The site on this bacterial branched-chain amino acid aminotransferase poses a mixed chemical problem. It offers exposed backbone along a strand, nonpolar side chains on that strand and a nearby helix, and charged groups of both signs. A binder has to cover the nonpolar surface while repaying, with new hydrogen bonds, any polar group that it takes away from water.

Target sequence: MFALLPIPNASEGRLALMTQQTTFSLEPNPNALDAATREALMRDPAFGRVFTDHMVTITWREGQGWQDAKVTARKPFSIDPACSVLHYGQEIFEGMKAYRGADGAVTLFRPLENARRFQASAKRMAMPALPESLFLEAIEQLVRVDQAWVPHGSGSLYLRPFMFANEVFLGIKPAFLASSRPPSLFSA

Starting design, a 64-residue minibinder: EPLQSEAEVRRFLKTYFPEVISDGDRFDPAFFARVRAEAGILMEPVARDEQGRPLFRLTLVRPQ

Here is the predicted structure of the unmutated complex.
Amino acid sequence: MFALLPIPNASEGRLALMTQQTTFSLEPNPNALDAATREALMRDPAFGRVFTDHMVTITWREGQGWQDAKVTARKPFSIDPACSVLHYGQEIFEGMKAYRGADGAVTLFRPLENARRFQASAKRMAMPALPESLFLEAIEQLVRVDQAWVPHGSGSLYLRPFMFANEVFLGIKPAFLASSRPPSLFSA
Amino acid sequence: EPLQSEAEVRRFLKTYFPEVISDGDRFDPAFFARVRAEAGILMEPVARDEQGRPLFRLTLVRPQ
Repeated sequence: MFALLPIPNASEGRLALMTQQTTFSLEPNPNALDAATREALMRDPAFGRVFTDHMVTITWREGQGWQDAKVTARKPFSIDPACSVLHYGQEIFEGMKAYRGADGAVTLFRPLENARRFQASAKRMAMPALPESLFLEAIEQLVRVDQAWVPHGSGSLYLRPFMFANEVFLGIKPAFLASSRPPSLFSA
Repeated sequence: EPLQSEAEVRRFLKTYFPEVISDGDRFDPAFFARVRAEAGILMEPVARDEQGRPLFRLTLVRPQ
């Protein structure tokens, strides 16, 4: 079983996590990679960017707040060409890693720092701040579902929280992806 | 919200939570309780398919 403890406020963080409940629906990936294929991908140093089987989405809507938290199969977004991120670059992101210790437990390094920085970034971009508890729950649930992708030894699983403005629905869409290494930009 | 068949849940658990499921496990209340306690997955039978087989809503909760 997976156990996750926040490092900076471990005793307070454990108590807060035990008393806070956030409902995330689960939509399993029907095309998840089998163990042999996943392990082969994780061993190949030239394999490029490999994403895990699931993602997290949460939606904010003006007048309604945060809603529709879910872990789903990793899949593309359907977005309208008028989406404001495509025109004004209104988006933010973070980067953090999950590690597997010698005892098999998966840990995160200082996830509250990433949560707070994500909030500061949202404010600078005039987007609603994602509550710290919801940020942490999203990361925990994604890592727990996809924990087979956390390598043993010295490797790590990279986590990409991000959020973008979607003007078409008058909403903001935070999402969380996991990958074998940080996403990179392709140059033309 | 998509609902999951027993076969779909079994495949998912065998892939990602293999320690909580064996090939002979029946989808009964004791199994649901074990999956909730150990995997943090609440399985709710909320509908039936055309053959009368249950369809599940899955929710992530904290394991215990």

The structures and effects described here are all computational, with a prediction rather than an assay deciding each comparison.

In the starting model, the binder's second strand pairs with the target backbone, Leu58 with target Leu26 and Leu60 with target Phe24. The binder's first helix presents Phe12 and Tyr16, while the backbones of its Ala39, Gly40 and Val61 hydrogen-bond to target Arg144. Each step alters the current lead, which is initially this design, and is judged against it. Substituted residues always belong to the binder.

## Step 1: Leu60 to Thr

Changing Leu60 to Thr in the second strand is disfavored by the calculation. Leucine packs against target Phe24, Leu26, Val71, Gln141 and Val145. Threonine preserves the strand pairing and adds hydrogen bonds to Gln141 and the Phe24 backbone, but packs only against Leu26 and Gln141. The new polar bonds apparently do not repay the lost nonpolar contact.

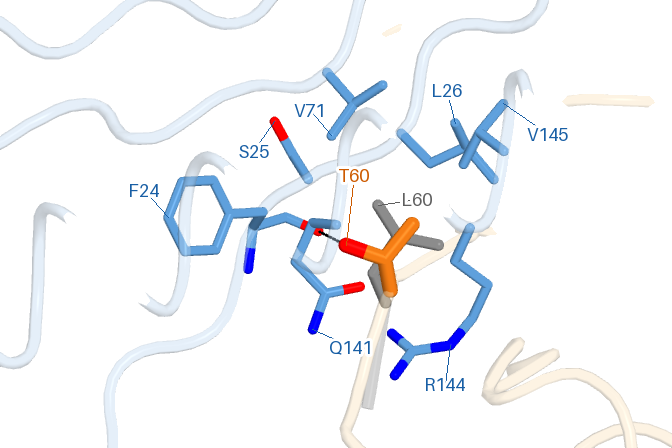
Leu60 to Thr, with the old side chain in gray, the new one in orange and target residues, including Phe24, Leu26 and Gln141, in blue. Only one of the repeated predictions is pictured each time, with dashes for its possible hydrogen bonds; the discussion ignores those that don't recur across predictions.

## Step 2: Thr59 to Ser and Leu60 to Asn

Together, Thr59 to Ser and Leu60 to Asn are strongly disfavored, and the binder cannot be placed with confidence. Thr59 only grazes target Thr23, Phe24 and Ser25, whereas Leu60 sits among mostly nonpolar side chains that would suit an amide poorly. Asparagine is the likelier cause, though serine's lower strand propensity may contribute.

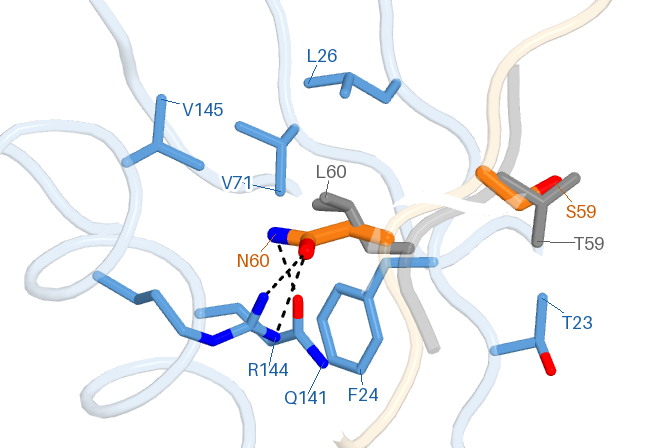
Thr59 to Ser and Leu60 to Asn, near target Thr23, Phe24, Leu26 and Val71.

## Step 3: Leu58 to Gln

The calculation disfavors Leu58 to Gln. Besides pairing with the backbone of target Leu26, this strand leucine rests against the Leu26 and Pro28 side chains. The variant has no dependable predicted position, but neither neighboring side chain could hydrogen-bond to glutamine, which suggests that the spot needs hydrocarbon.

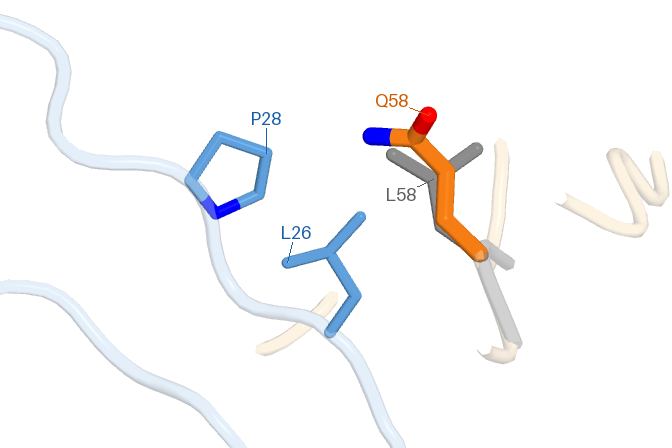
Leu58 to Gln, beside target Leu26 and Pro28.

## Step 4: Phe17 to Ser and Glu38 to Lys

Phe17 to Ser, combined with Glu38 to Lys, is heavily disfavored and leaves the complex uncertain. Phe17, in a loop, just brushes target Arg144, Val145 and Gln147, and the binder's Glu38, in the second helix, has no consistent partner on the target. Such sparse contacts do not explain the result. Losing the ring or reversing the charge might instead unsettle the binder's own fold.

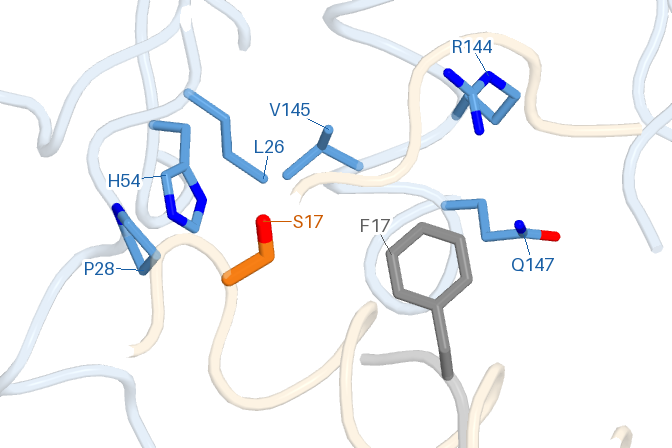
Phe17 to Ser, laid onto the earlier design's pose near target Arg144, Val145 and Gln147.

## Step 5: Phe17 to Trp and Leu58 to Arg

The pairing of Phe17 to Trp with Leu58 to Arg is also strongly disfavored. No reliable arrangement emerges, so only the old contacts offer clues. Arginine would bring a charge to the nonpolar surface of target Leu26 and Pro28, and tryptophan would enlarge a loop residue lying close to the target helix. Either could be responsible.

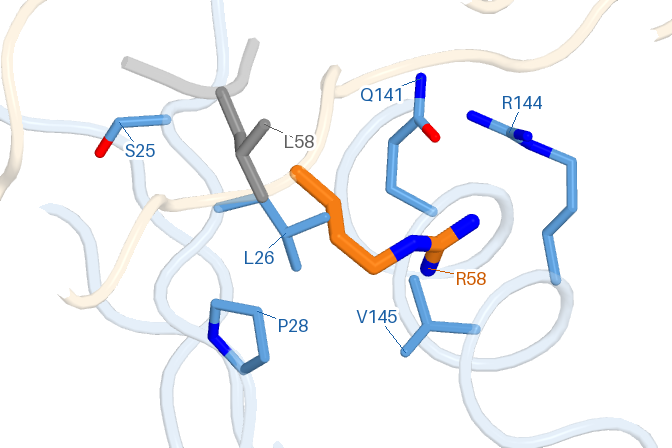
Leu58 to Arg, laid onto the earlier design's pose beside target Leu26 and Pro28.

## Step 6: Leu58 to Tyr

Leu58 to Tyr is disfavored by a wide margin, again without a trustworthy model of the complex. An aromatic ring could in principle cover target Leu26 and Pro28, but tyrosine is longer and flatter than leucine and ends in a hydroxyl. Taken with glutamine and arginine, it suggests a preference for a compact aliphatic side chain.

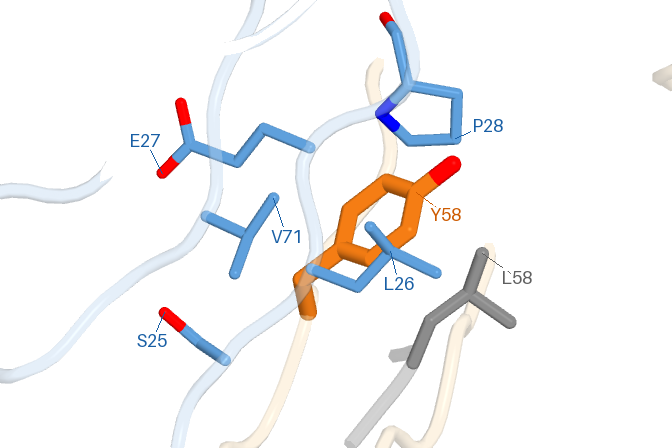
Leu58 to Tyr, laid onto the earlier design's pose near target Leu26, Glu27 and Pro28.

## Step 7: Leu60 to Phe

With Leu60 changed to Phe, the design is disfavored, and its placement becomes doubtful. This substitution keeps the position nonpolar, so hydrophobicity alone seems insufficient. The space bounded by target Phe24, Leu26, Val71 and Val145 may accept a branched leucine more readily than a rigid ring.

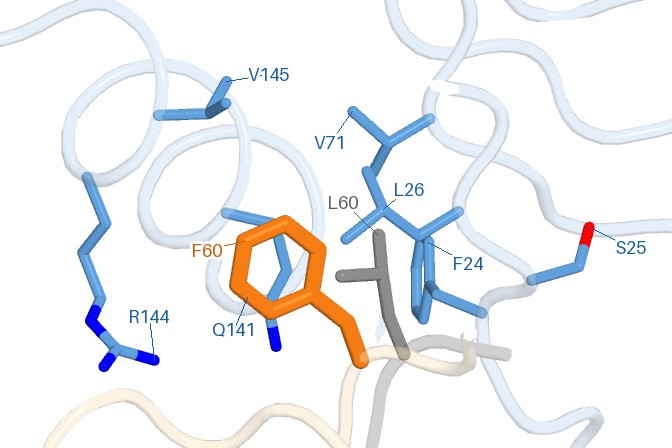
Leu60 to Phe, among target Phe24, Leu26, Val71 and Val145.

## Step 8: Phe12 to Tyr

The calculation strongly disfavors Phe12 to Tyr in the first helix. The original ring lies against target Leu26, Pro28 and Val145, and adding a single hydroxyl removes any convincing docking. Plausibly the ring's tip is enclosed, leaving the hydroxyl short of room or of a hydrogen-bond partner.

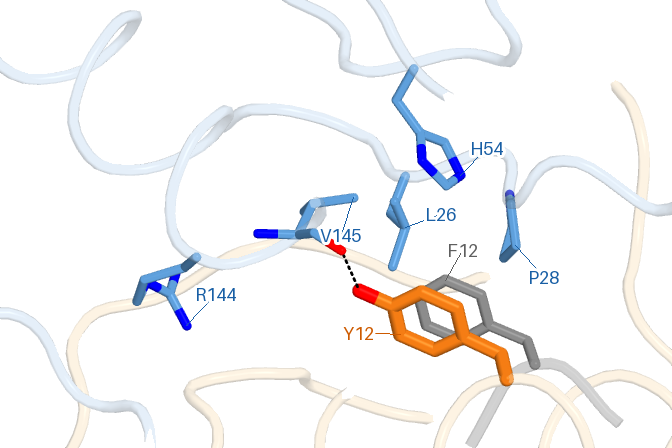
Phe12 to Tyr, near target Leu26, Pro28, His54 and Val145.

## Step 9: Pro63 to Arg

The calculation is essentially indifferent to Pro63 to Arg, and the current lead is retained. Proline, in the C-terminal loop, packs against target Arg144. Arginine finds no lasting contact, and binder Gly40 also loses its backbone hydrogen bond to Arg144. These two interactions therefore appear dispensable while the rest of the interface holds.

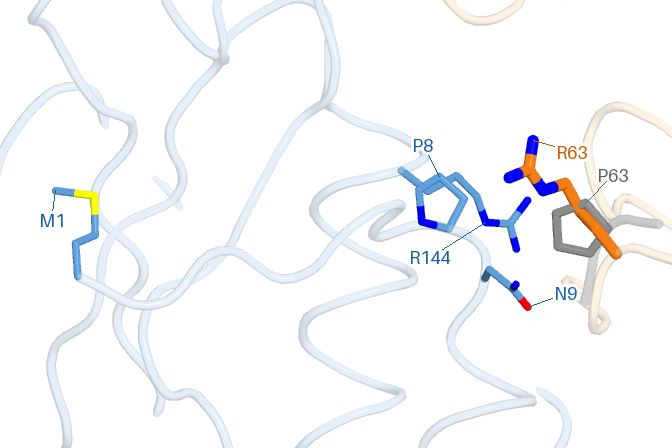
Pro63 to Arg, with target Met1, Pro8, Asn9 and Arg144.

## Step 10: Tyr16 to Met and Thr59 to His

Tyr16 to Met together with Thr59 to His is favored by the calculation and becomes the current lead. On the first helix, Tyr16 packs against target Ala32, Asp53 and His54 and hydrogen-bonds to Asp53. Methionine gives up that bond and lies against Ala32 and Asp146. Meanwhile, binder Phe12 gains contact with target His54, and binder Thr15 with target Ala32.

His59, like the threonine before it, only skims the target strand. A slimmer, flexible residue at position 16 may let the helix settle more closely, although the two substitutions are not tested separately.

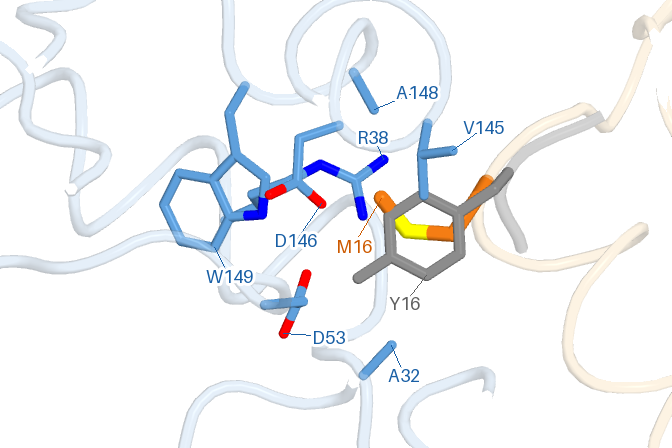
Tyr16 to Met, near target Ala32, Asp53 and Asp146.

## Step 11: Leu60 to Gln

In the new lead, Leu60 to Gln is sharply disfavored. Glutamine keeps the backbone bond to target Phe24 and touches Leu26, Val71 and Gln141, but no longer packs on Phe24 or Val145. More distant contacts also disappear: binder Phe12 leaves target His54, Met16 leaves Ala32, and Ala39 loses its hydrogen bond to Arg144. A poor fit here seems to disturb the seating of the whole binder.

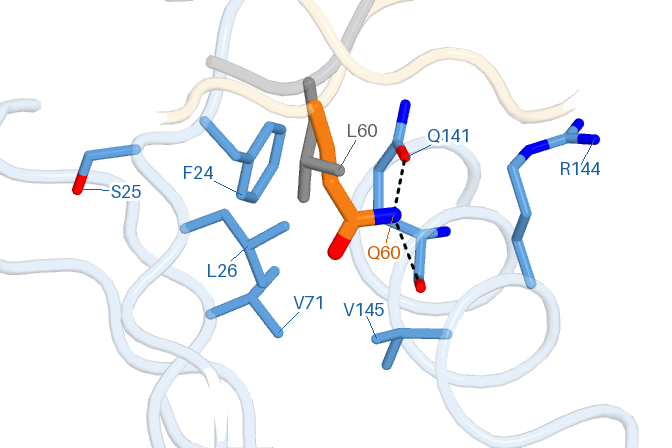
Leu60 to Gln, among target Phe24, Leu26, Val71, Gln141 and Val145.

## Step 12: Phe17 to Lys and Leu60 to Arg

Introducing both Phe17 to Lys and Leu60 to Arg is strongly disfavored, with no well-defined complex. In the current lead, Phe17 packs against target Arg144 and Val145, and Leu60 occupies its nonpolar pocket. Both replacements would put positive charge near Arg144 while removing hydrophobic surface, so their separate costs cannot be assigned.

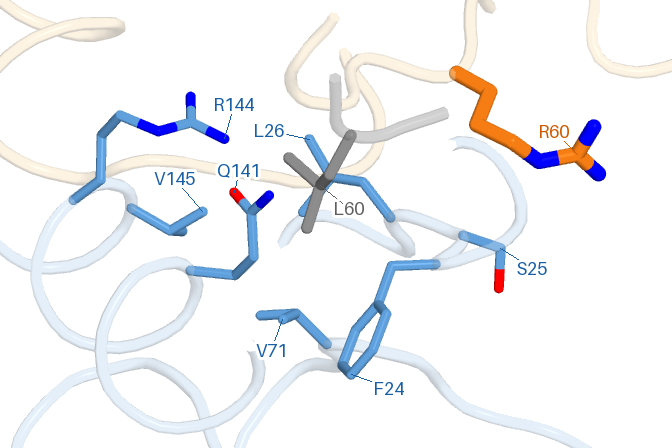
Leu60 to Arg, laid onto the earlier design's pose among target Phe24, Leu26, Val71 and Arg144.

## Step 13: Glu1 to Arg and His59 to Thr

The calculation favors Glu1 to Arg with His59 to Thr, and both are carried forward. The N-terminal glutamate hydrogen-bonds to target Ser25 but sits near the like charge of Glu27. Arginine packs on Ser25 and removes that repulsion, although it forms no salt bridge. Threonine, restored at position 59, now packs on target Thr23, and its branched side chain suits a strand. Either change could supply the gain, and the reversion shows that histidine is not needed alongside Arg1 and Met16.

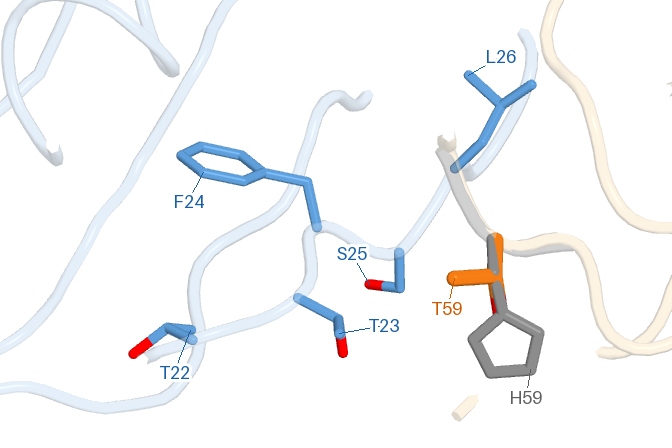
His59 to Thr, alongside target Thr23, Phe24 and Ser25.

## Step 14: Ala39 to Glu and Ile41 to Ser

Ala39 to Glu plus Ile41 to Ser is heavily disfavored, and the binder's position becomes unreliable. Ala39, in the second helix, bonds to target Arg144 through its backbone, an interaction that needs no acidic side chain. Ile41, in the first strand, packs on target Leu26. Serine probably leaves a gap in that nonpolar cluster, but crowding by glutamate cannot be excluded.

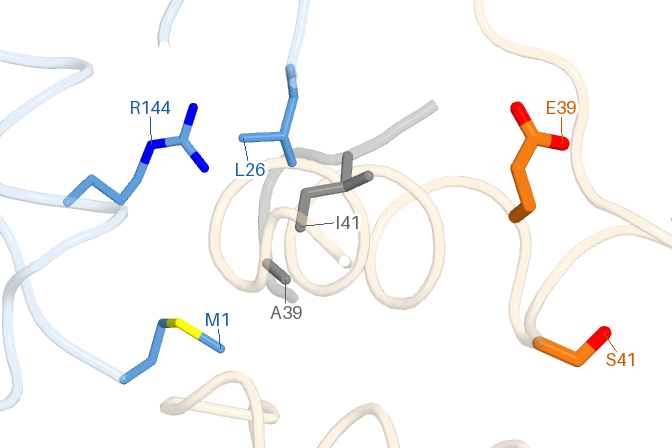
Ala39 to Glu and Ile41 to Ser, laid onto the earlier design's pose near target Leu26 and Arg144.

## Step 15: Arg1 to Leu and Met16 to Arg

The combination of Arg1 to Leu and Met16 to Arg is strongly disfavored. Leu1 extends the terminal contact from target Ser25 to Leu26, Glu27, Lys70 and Thr72. Arg16 replaces methionine's packing on target Asp146 with salt bridges to Asp53 and Asp146, but also approaches the target's positive Arg38.

Around it, binder Arg11 loses a hydrogen bond to the target Ala32 backbone, Thr15 loses its packing on Ala32, and Phe17 leaves target Val145. This pattern suggests that Arg16 displaces the first helix, though Leu1 may share the responsibility.

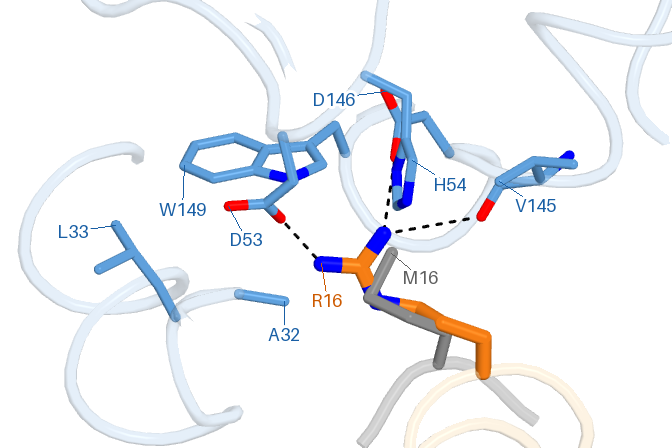
Met16 to Arg, near target Ala32, Asp53 and Asp146.

## Step 16: Thr15 to Asp

Thr15 to Asp is disfavored by a large margin and yields no credible placement. Threonine, on the first helix, packs against the small nonpolar side chain of target Ala32. Aspartate would put a carboxylate there, possibly within range of repulsion by target Asp34, and it is also a poor helix former.

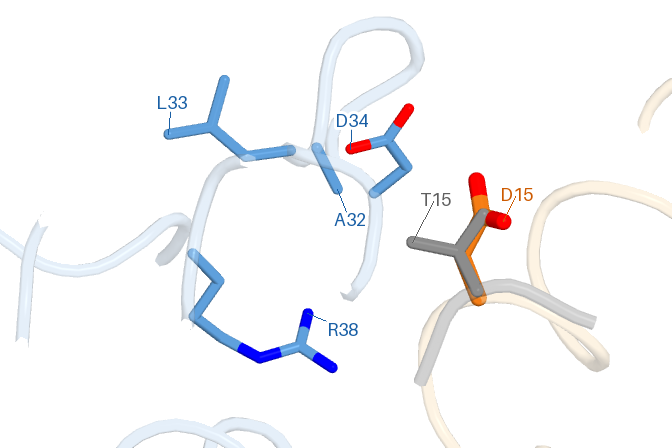
Thr15 to Asp, laid onto the earlier design's pose near target Ala32, Asp34 and Arg38.

## Step 17: Met16 to Trp

The calculation strongly disfavors Met16 to Trp, leaving the binding mode unresolved. Methionine can bend to lie against target Asp146, whereas an indole is broad and rigid. Considered with tyrosine and arginine, this result is consistent with a confined space best served by a slender, uncharged side chain.

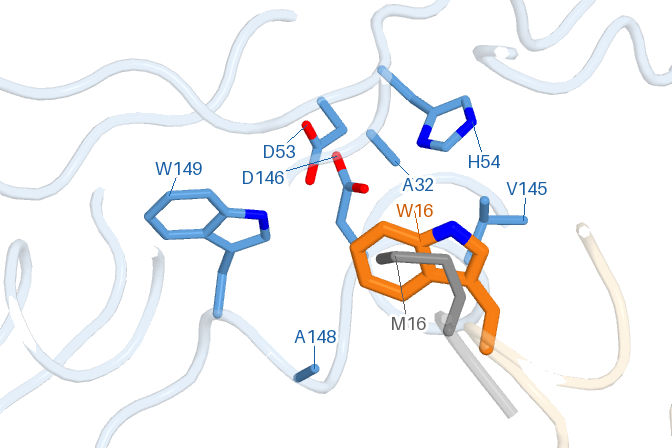
Met16 to Trp, near target Asp53, His54, Asp146 and Trp149.

## Step 18: Gln4 to Tyr

Gln4 to Tyr is favored by the calculation and is adopted. Glutamine, in the N-terminal loop, packs only on target Pro28, while tyrosine covers both Glu27 and Pro28. Aromatic rings pair well with proline, and the broader contact appears to outweigh the loss of binder Arg11's hydrogen bond to the target Ala32 backbone.

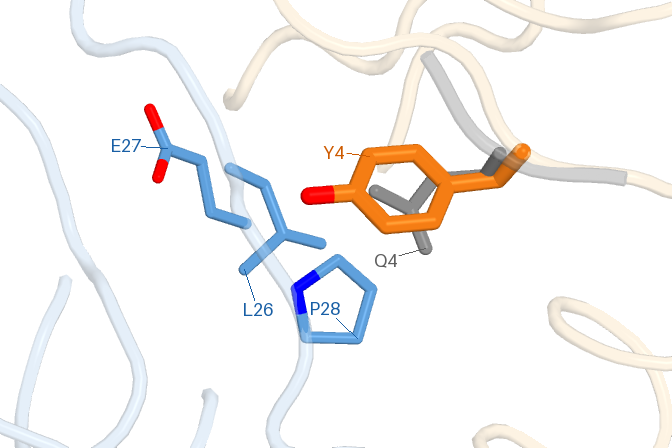
Gln4 to Tyr, beside target Leu26, Glu27 and Pro28.

## What the target asks of a binder

The best design overall carries Glu1 to Arg, Gln4 to Tyr and Tyr16 to Met. The calculation strongly favors it over the starting design and models its interface with confidence.

Final sequence: RPLYSEAEVRRFLKTMFPEVISDGDRFDPAFFARVRAEAGILMEPVARDEQGRPLFRLTLVRPQ

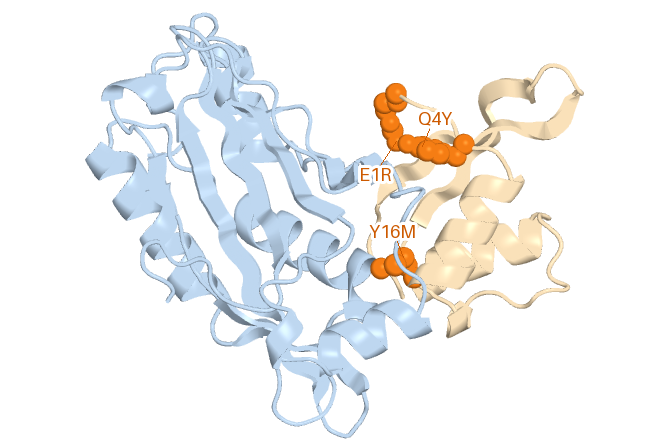
The final complex, with the target in pale blue, the binder in pale orange and the side chains that differ from the start as orange spheres.

The predictions favor a nonpolar core built on strand pairing with target Phe24 and Leu26. Binder positions 58 and 60 prefer leucine to every alternative tried, and position 12 prefers phenylalanine to tyrosine. Ile41 and Phe17 extend this packing, and the small Ala39 bonds to target Arg144 through its backbone, although these three are tested only in paired substitutions.

Around that core, the predictions favor an aromatic ring at position 4 against target Pro28, and threonine over aspartate at position 15 against Ala32. With less certainty, they favor a flexible, uncharged residue at 16, threonine at 59, and arginine at 1, near target Glu27. Position 63 tolerates the one change tried.

The changes to avoid are polar or charged groups in the core, larger rings at positions 16, 58 and 60, and hydrogen bonds or salt bridges gained at the expense of close packing. At this site, predicted binding appears to depend chiefly on nonpolar side chains of the right size and shape.